How can a helical protein grip a surface built largely of β-strands? Such a site mixes exposed backbone groups, charged side chains and nonpolar patches, and any polar group that gives up water on binding needs a new partner. Our target is a DUF1344 domain-containing protein from Hyphomicrobiales, and the binder is a 94-residue minibinder.

Target sequence: MKRLILSVLASLTMAAGAQAATLINKGEAAVTVVVTEDGQKNEVTAGAAETVQFCVAGCFVTLPNGERQALTGTETVEISGDSVLIR

Starting binder: HSIQERINELVDEFVEIHDEFSEYVKENADRVTDEDAAVRLFREAVQEVVAEMGFPEEAHEEVRRQMRAAIIIFRRRFRRIQEAHAAEEAAAAQ

The predicted pose of the binder on its target:
């Protein structure tokens, strides 16, 4: 018995543009990232050990260590105290 | 200036260029409809800033990554501006 039609319809439901960068705070103090997206400046805060999604359509950021970055929404930003890793 | 401080300045320039280009596209959305042409002009503008500032070879990979990201952000902004304009035109035609 063939059930191929239902499987094909299920594959087409992937949402385009549902990309977001991930902010992971591995530290014990809250961290704040300044985000400029579509000309709007906002702050994104991650509490101790918290993971937050941000930068859905791409953005320019200022990281807590003062680094400026252009992000496309595929990145993972890990913060641990004074250390920042972008992968 | 350290390499990272120079890269911070570069990203600040990219933001200024992105905002200027986006404003022009918004003000002229009825005439500026060629996405690839707009992106090519944006790429040329950001490439010129990179050339003017000058970066040592150890920074070249990071500079290319920042520039590529800025270009992607602008292309997405262009599409959103054009989609908004098309929606306004469709509503006005009712």
């Amino acid at each position: 018995m063939k059930r191929l039609i239902l499987s094909v319809l299920a594959s087409l439901t992937m949402a385009a543009g549902a990309q977001a960068a991930t902010l992971i705070n591995k530290g014990e103090a809250a961290v704040t990232v300044v985000v400029t997206e579509d000309g709007q400046k906002n702050e994104v805060t991650a509490g101790a050990a918290e993971t937050v999604q941000f930068c859905v359509a791409g953005c320019f950021v200022t990281l807590p260590n003062g680094e400026r970055q252009a992000l496309t929404g595929t990145e993972t930003v890990e913060i641990s105290g004074d250390s920042v890793l972008i992968r | 200036h350290s390499i990272q401080e120079r890269i911070n300045e570069l990203v600040d320039e990219f933001v200024e260029i992105h905002d200027e280009f986006s404003e022009y596209v918004k003000e002229n959305a009825d005439r500026v409809t060629d996405e690839d042409a707009a992106v090519r002009l944006f790429r040329e503008a950001v490439q010129e800033v990179v050339a003017e500032m000058g970066f040592p070879e150890e920074a070249h990979e990071e500079v290319r990554r920042q520039m590529r990201a800025a270009i992607i952000i602008f292309r997405r902004r262009f599409r959103r501006i054009q989609e908004a304009h098309a929606a306004e035109e469709a509503a006005a035609a009712q």

Every structure and every effect on binding described here comes from computation, not from experiment.

The binder's helix 1 lies against target residues G66 to Q69 and reaches F60. Helix 3 meets the target's A57 to F60, Q69 to T72, and D38. Each trial makes one mutation in the working design, the best binder so far.

## Trial 1: Q66E

Does Q66E, in helix 3, bring about stronger binding than the starting design's? Prediction: no, binding is about the same.

The glutamine hydrogen-bonds to the target's Q69 and to the backbone of its A70. Glutamate keeps the backbone bond and still rests against Q69, but no longer bonds to it. The binder's R76 also loses its hydrogen bond to the target's A57 backbone. Neither loss seems costly here, and the working design keeps Q66.

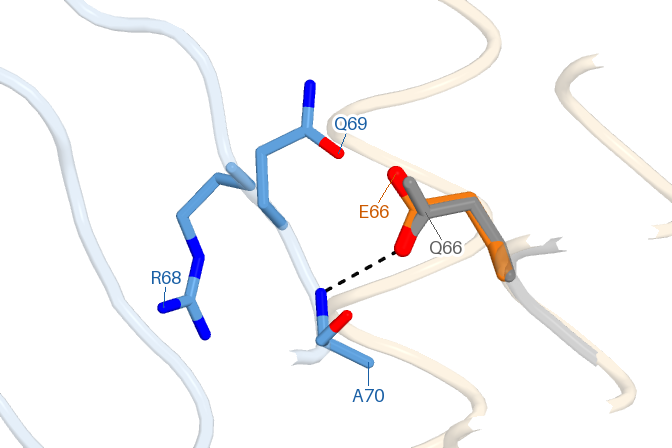
Q66E beside target residues R68, Q69 and A70, with the old side chain in gray, the new one in orange and the target's residues in blue. These views use one predicted model apiece and draw its polar contacts as dashes; the text counts only contacts that most of the models share.

## Trial 2: I73T

If I73T went into helix 3, would the complex be more or less stable? Prediction: much less stable.

Isoleucine covers the target's G58, C59 and F60. Threonine gives up C59 and hydrogen-bonds to the target's L71 backbone, while the binder shifts and R76 again loses its bond to target A57. One new hydrogen bond apparently cannot pay for the lost nonpolar fit. I73 stays.

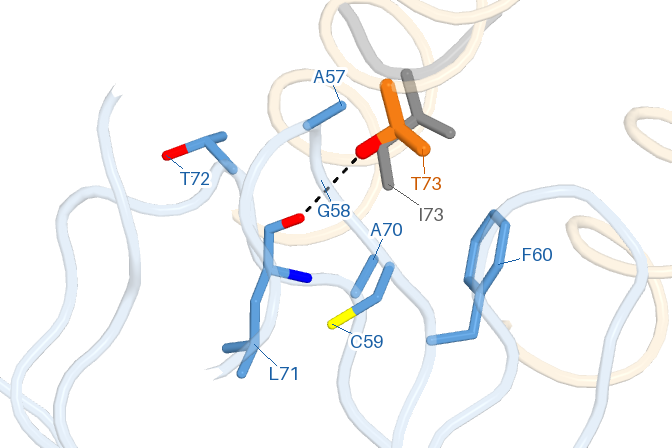
I73T with target residues A57 to F60 and A70 to T72.

## Trial 3: N8E

Is the interaction likely to be reinforced by N8E, in helix 1? Prediction: no, it is likely to be badly undermined.

Asparagine hydrogen-bonds to the backbone of the target's G66 and R68, and lies against E67 and R68. The variant has no reliable pose, so we can only infer the cause: glutamate is longer, cannot donate a hydrogen bond, and brings negative charge near the target's E67. N8 is kept.

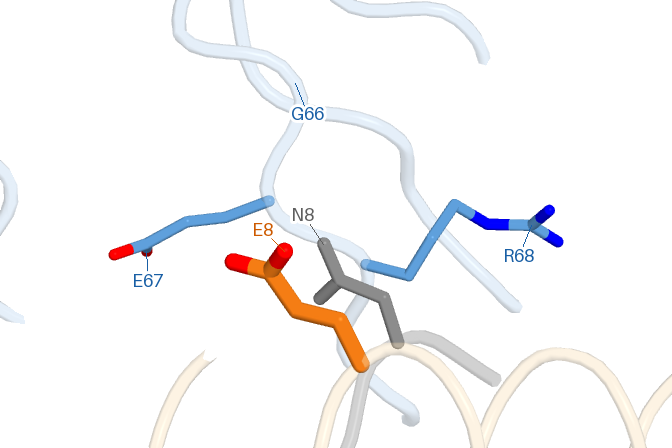
N8E with target residues G66, E67 and R68.

## Trial 4: V11Q

Does V11Q, one turn along helix 1, strengthen binding? Prediction: no, binding weakens.

Valine and glutamine both touch the target's R68 and Q69, and the binder's D12 even gains packing against R68, so the contacts do not explain the decline. Perhaps a compact nonpolar group suits this spot better than a flexible amide with no hydrogen-bond partner. V11 remains.

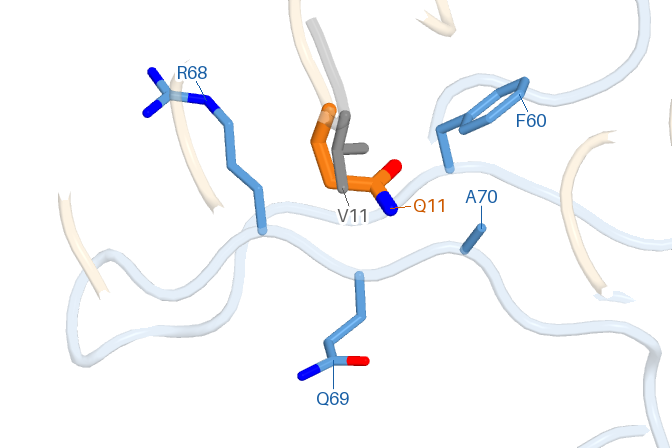
V11Q with target residues F60, R68, Q69 and A70.

## Trial 5: V11A

With V11A instead, would the complex be more or less stable? Prediction: far less stable.

Alanine still touches the target's R68 but falls short of Q69, and a new hydrogen bond from the binder's Q66 to the R68 backbone does not compensate. Valine's two extra methyl groups probably fill space against these polar side chains. We keep V11.

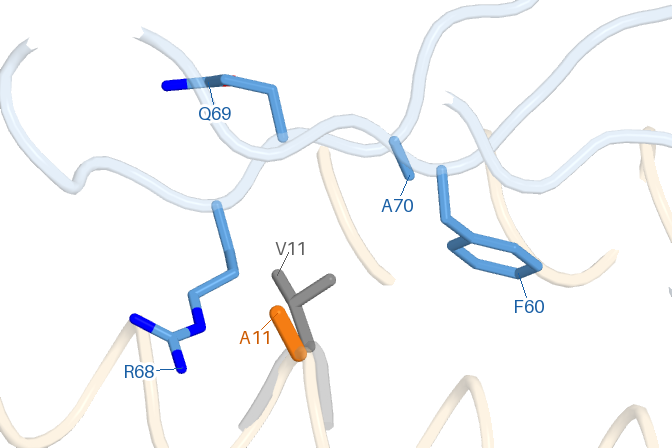
V11A with target residues F60, R68, Q69 and A70.

## Trial 6: I73Q

Is I73Q likely to reinforce the interaction? Prediction: no, it probably undermines it severely.

No dependable pose emerges. Glutamine has bulk, but it would put an amide where isoleucine offers hydrocarbon to the target's G58, C59 and F60. As with threonine, polarity seems a poor match, and I73 is retained.

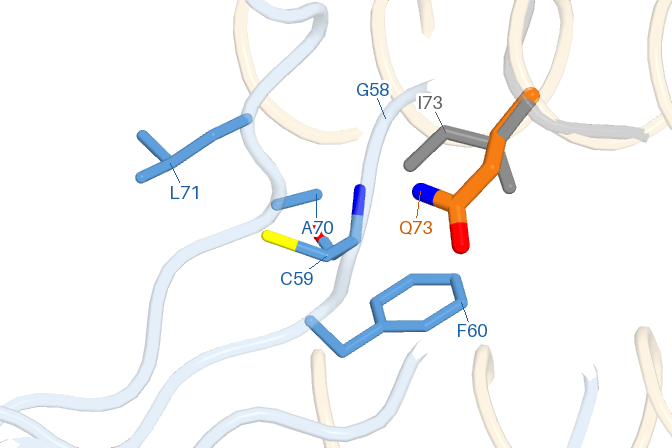
I73Q laid onto the earlier design's pose, with target residues G58 to F60, A70 and L71.

## Trial 7: I73N

Does the shorter amide of I73N give stronger binding than the working design's? Prediction: no, binding weakens sharply.

Of isoleucine's three target partners, asparagine keeps only G58. Like threonine, it bonds to the target's L71 backbone in a shifted pose that lacks the bond from R76 to target A57. All three polar replacements suggest that this patch needs nonpolar cover, and I73 stays.

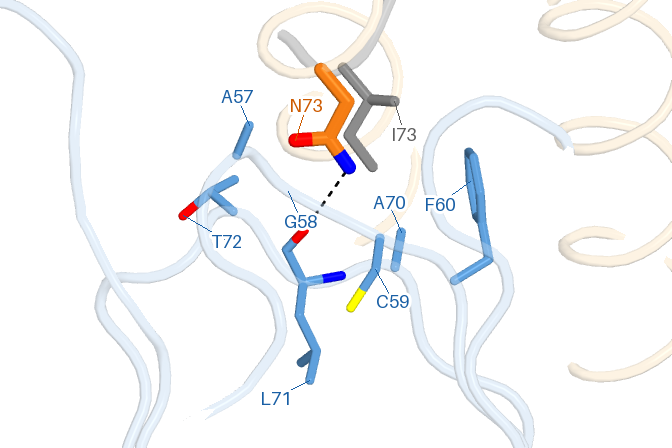
I73N with target residues A57 to F60 and A70 to T72.

## Trial 8: A69L

If helix 3 carried A69L, would the complex gain or lose stability? Prediction: it would lose a great deal.

Alanine sits against the target's A70, and leucine reaches T72 as well. The binder's R77 gains a salt bridge to target D38, while R76 loses its bond to target A57. That bond is dispensable in trial 1, so the contacts leave the decline unexplained. Leucine may be too bulky where the helix approaches the strand. A69 is kept.

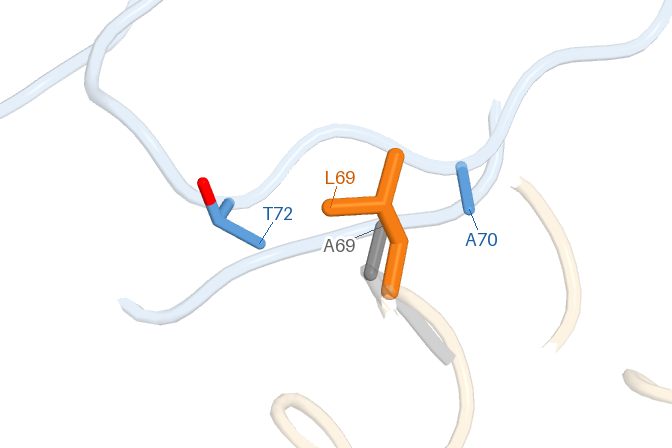
A69L with target residues A70 and T72.

## Trial 9: N8L

Is the interaction likely to be reinforced by N8L? Prediction: no, it is likely to be greatly undermined.

Again no pose can be trusted. Leucine is close to asparagine in shape but cannot hydrogen-bond to the target's G66 and R68 backbone. Since it is uncharged, repulsion alone cannot account for both substitutions here; losing the amide could. N8 remains.

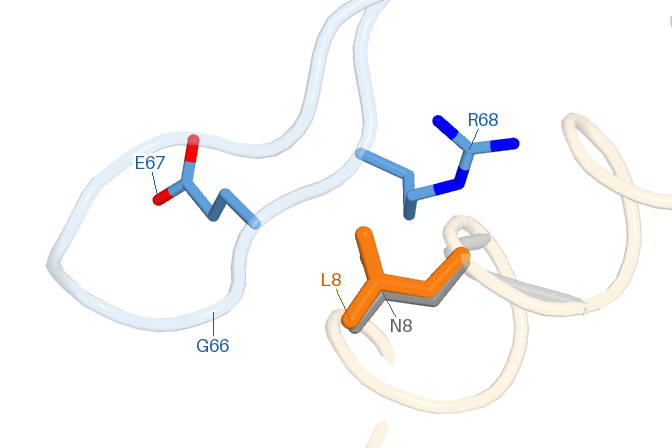
N8L laid onto the earlier design's pose, with target residues G66, E67 and R68.

## Trial 10: Q4R

Does Q4R, near the start of helix 1, bring about stronger binding? Prediction: yes, stronger binding results.

Both side chains lie against the target's E67, and no salt bridge appears in this model, so the contacts alone do not show why. A long, positively charged side chain plausibly suits the acidic neighbor. R4 enters the working design.

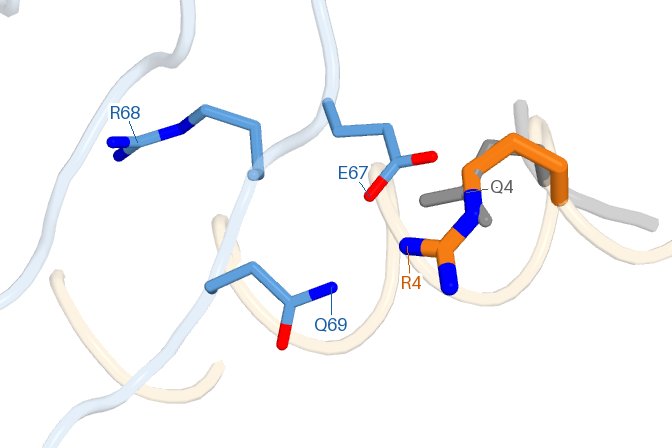
Q4R with target residues E67, R68 and Q69.

## Trial 11: I72V

If I72V went into helix 3, would the complex be more or less stable? Prediction: about equally stable.

Valine touches the target's T72 just as isoleucine does, so the extra carbon seems to contribute little. The working design keeps I72.

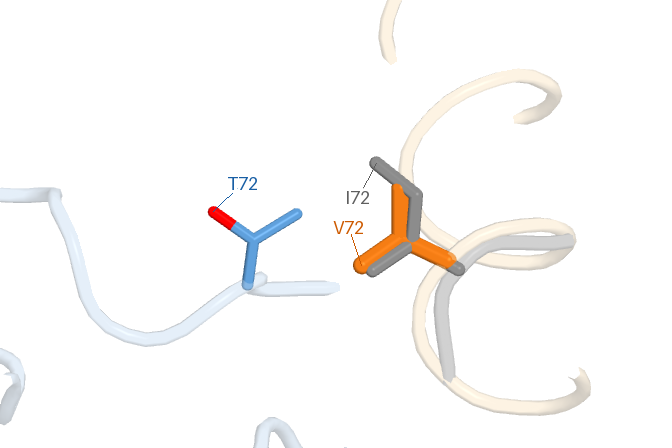
I72V with target residue T72.

## Trial 12: R77Y

Is R77Y, farther along helix 3, likely to reinforce the interaction? Prediction: no, it likely leaves it much as it is.

In the working design, arginine rests against the target's D38 without a salt bridge. Tyrosine keeps that contact and adds a hydrogen bond to the D38 backbone, with a shift in pose. This loop contact appears to tolerate quite different chemistry, and R77 stays.

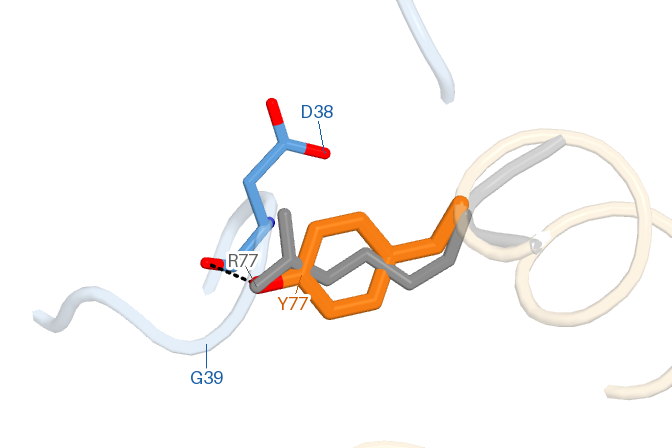
R77Y with target residues D38 and G39, the old binder laid onto the new pose.

## Trial 13: R4K

Does R4K give stronger binding than the working design's? Prediction: no, binding weakens.

Arginine lies against the target's E67, whereas lysine only grazes it and the pose moves. Both are positive, so charge alone seems insufficient; arginine's reach and broad guanidinium group may matter too. R4 is retained.

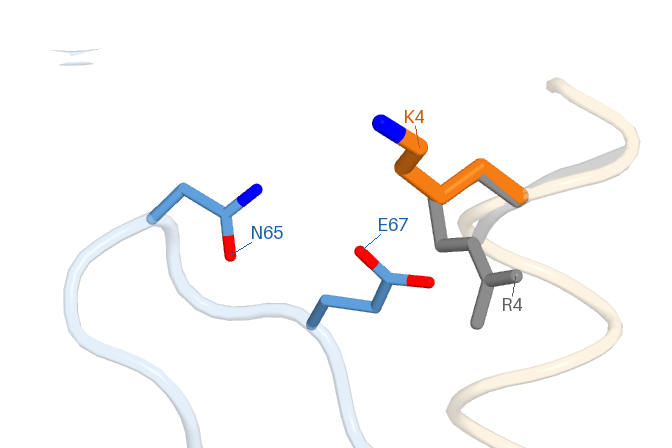
R4K with target residues N65 and E67, the old binder laid onto the new pose.

## Trial 14: N8F

Would N8F make the complex more or less stable? Prediction: much less stable.

Phenylalanine touches only the target's E67, and both backbone hydrogen bonds disappear. As the binder shifts, R4 leaves target E67 and Q66 stops packing against target Q69. Acidic, aliphatic and aromatic replacements all point to a need for the small amide, so N8 stays.

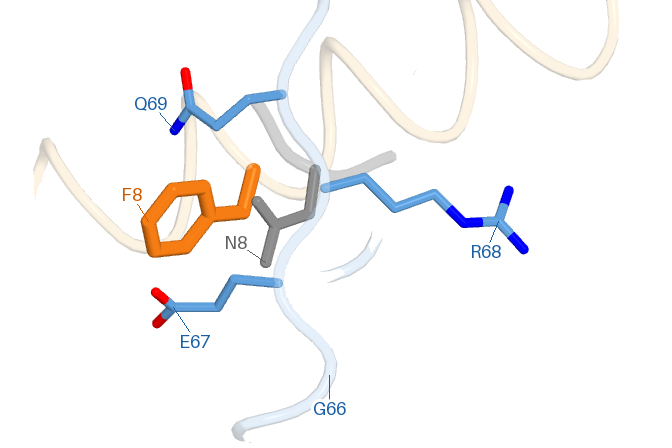
N8F with target residues G66 to Q69.

## Trial 15: Q66N

Is the interaction likely to be reinforced by Q66N? Prediction: yes, it is likely reinforced.

Asparagine keeps the hydrogen bonds to the target's Q69 and A70 backbone, though it no longer packs against Q69. The binder's neighboring R65 now bonds to both partners too. There are apparent costs: the binder's E62 comes near the like-charged target E67, I73 loses contact with target A70, and R77 leaves target D38. The shorter amide may make room for a richer hydrogen-bond network that outweighs them. N66 joins R4 in the working design.

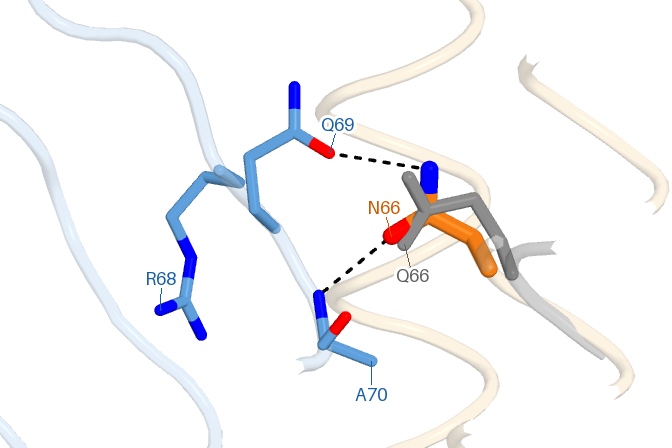
Q66N with target residues R68, Q69 and A70.

## Trial 16: R4Q

With N66 in place, does R4Q bring about stronger binding? Prediction: no, binding weakens.

In this working design, R4 both touches the target's E67 and forms a salt bridge with it. Glutamine keeps only the packing, which suggests that the charge pair contributes. R4 stays.

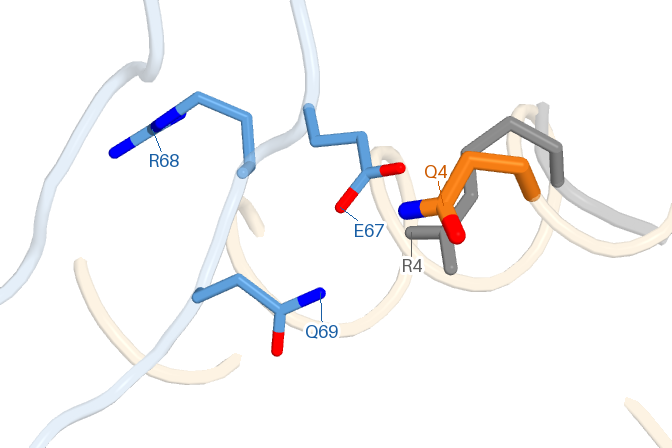
R4Q with target residues E67, R68 and Q69, the old binder laid onto the new pose.

## What does this target want?

The best design carries Q4R and Q66N. It has a confidently modelled interface and is predicted to bind far better than the start.

Final binder: HSIRERINELVDEFVEIHDEFSEYVKENADRVTDEDAAVRLFREAVQEVVAEMGFPEEAHEEVRRNMRAAIIIFRRRFRRIQEAHAAEEAAAAQ

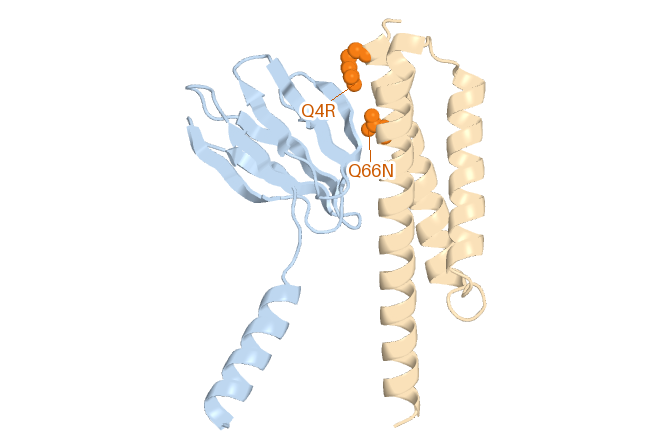
The whole final complex, with the target in pale blue, the binder in pale orange and the side chains changed by Q4R and Q66N as orange spheres.

On helix 1, the predictions favor arginine at position 4 beside the target's E67, asparagine at 8 bonding to the G66 and R68 backbone, and valine at 11 against R68 and Q69. On helix 3, they favor asparagine at 66, bonding alongside R65 to the target's Q69 and A70, a small residue at 69, and isoleucine at 73 over the target's G58, C59 and F60. Positions 72 and 77 each tolerate the one alternative tried.

Other modelled contacts go untested: the binder's V15, H18 and A70 surround target F60, its D12 and R80 form salt bridges with target R68 and D38, and its R76 bonds to the backbone of target A57 and T72.

The predictions argue against making position 73 polar, removing the amide at 8, shrinking 11 or making it polar, putting a bulky leucine at 69, and treating lysine as equivalent to arginine at 4. They reward an added contact only when the fit around it survives.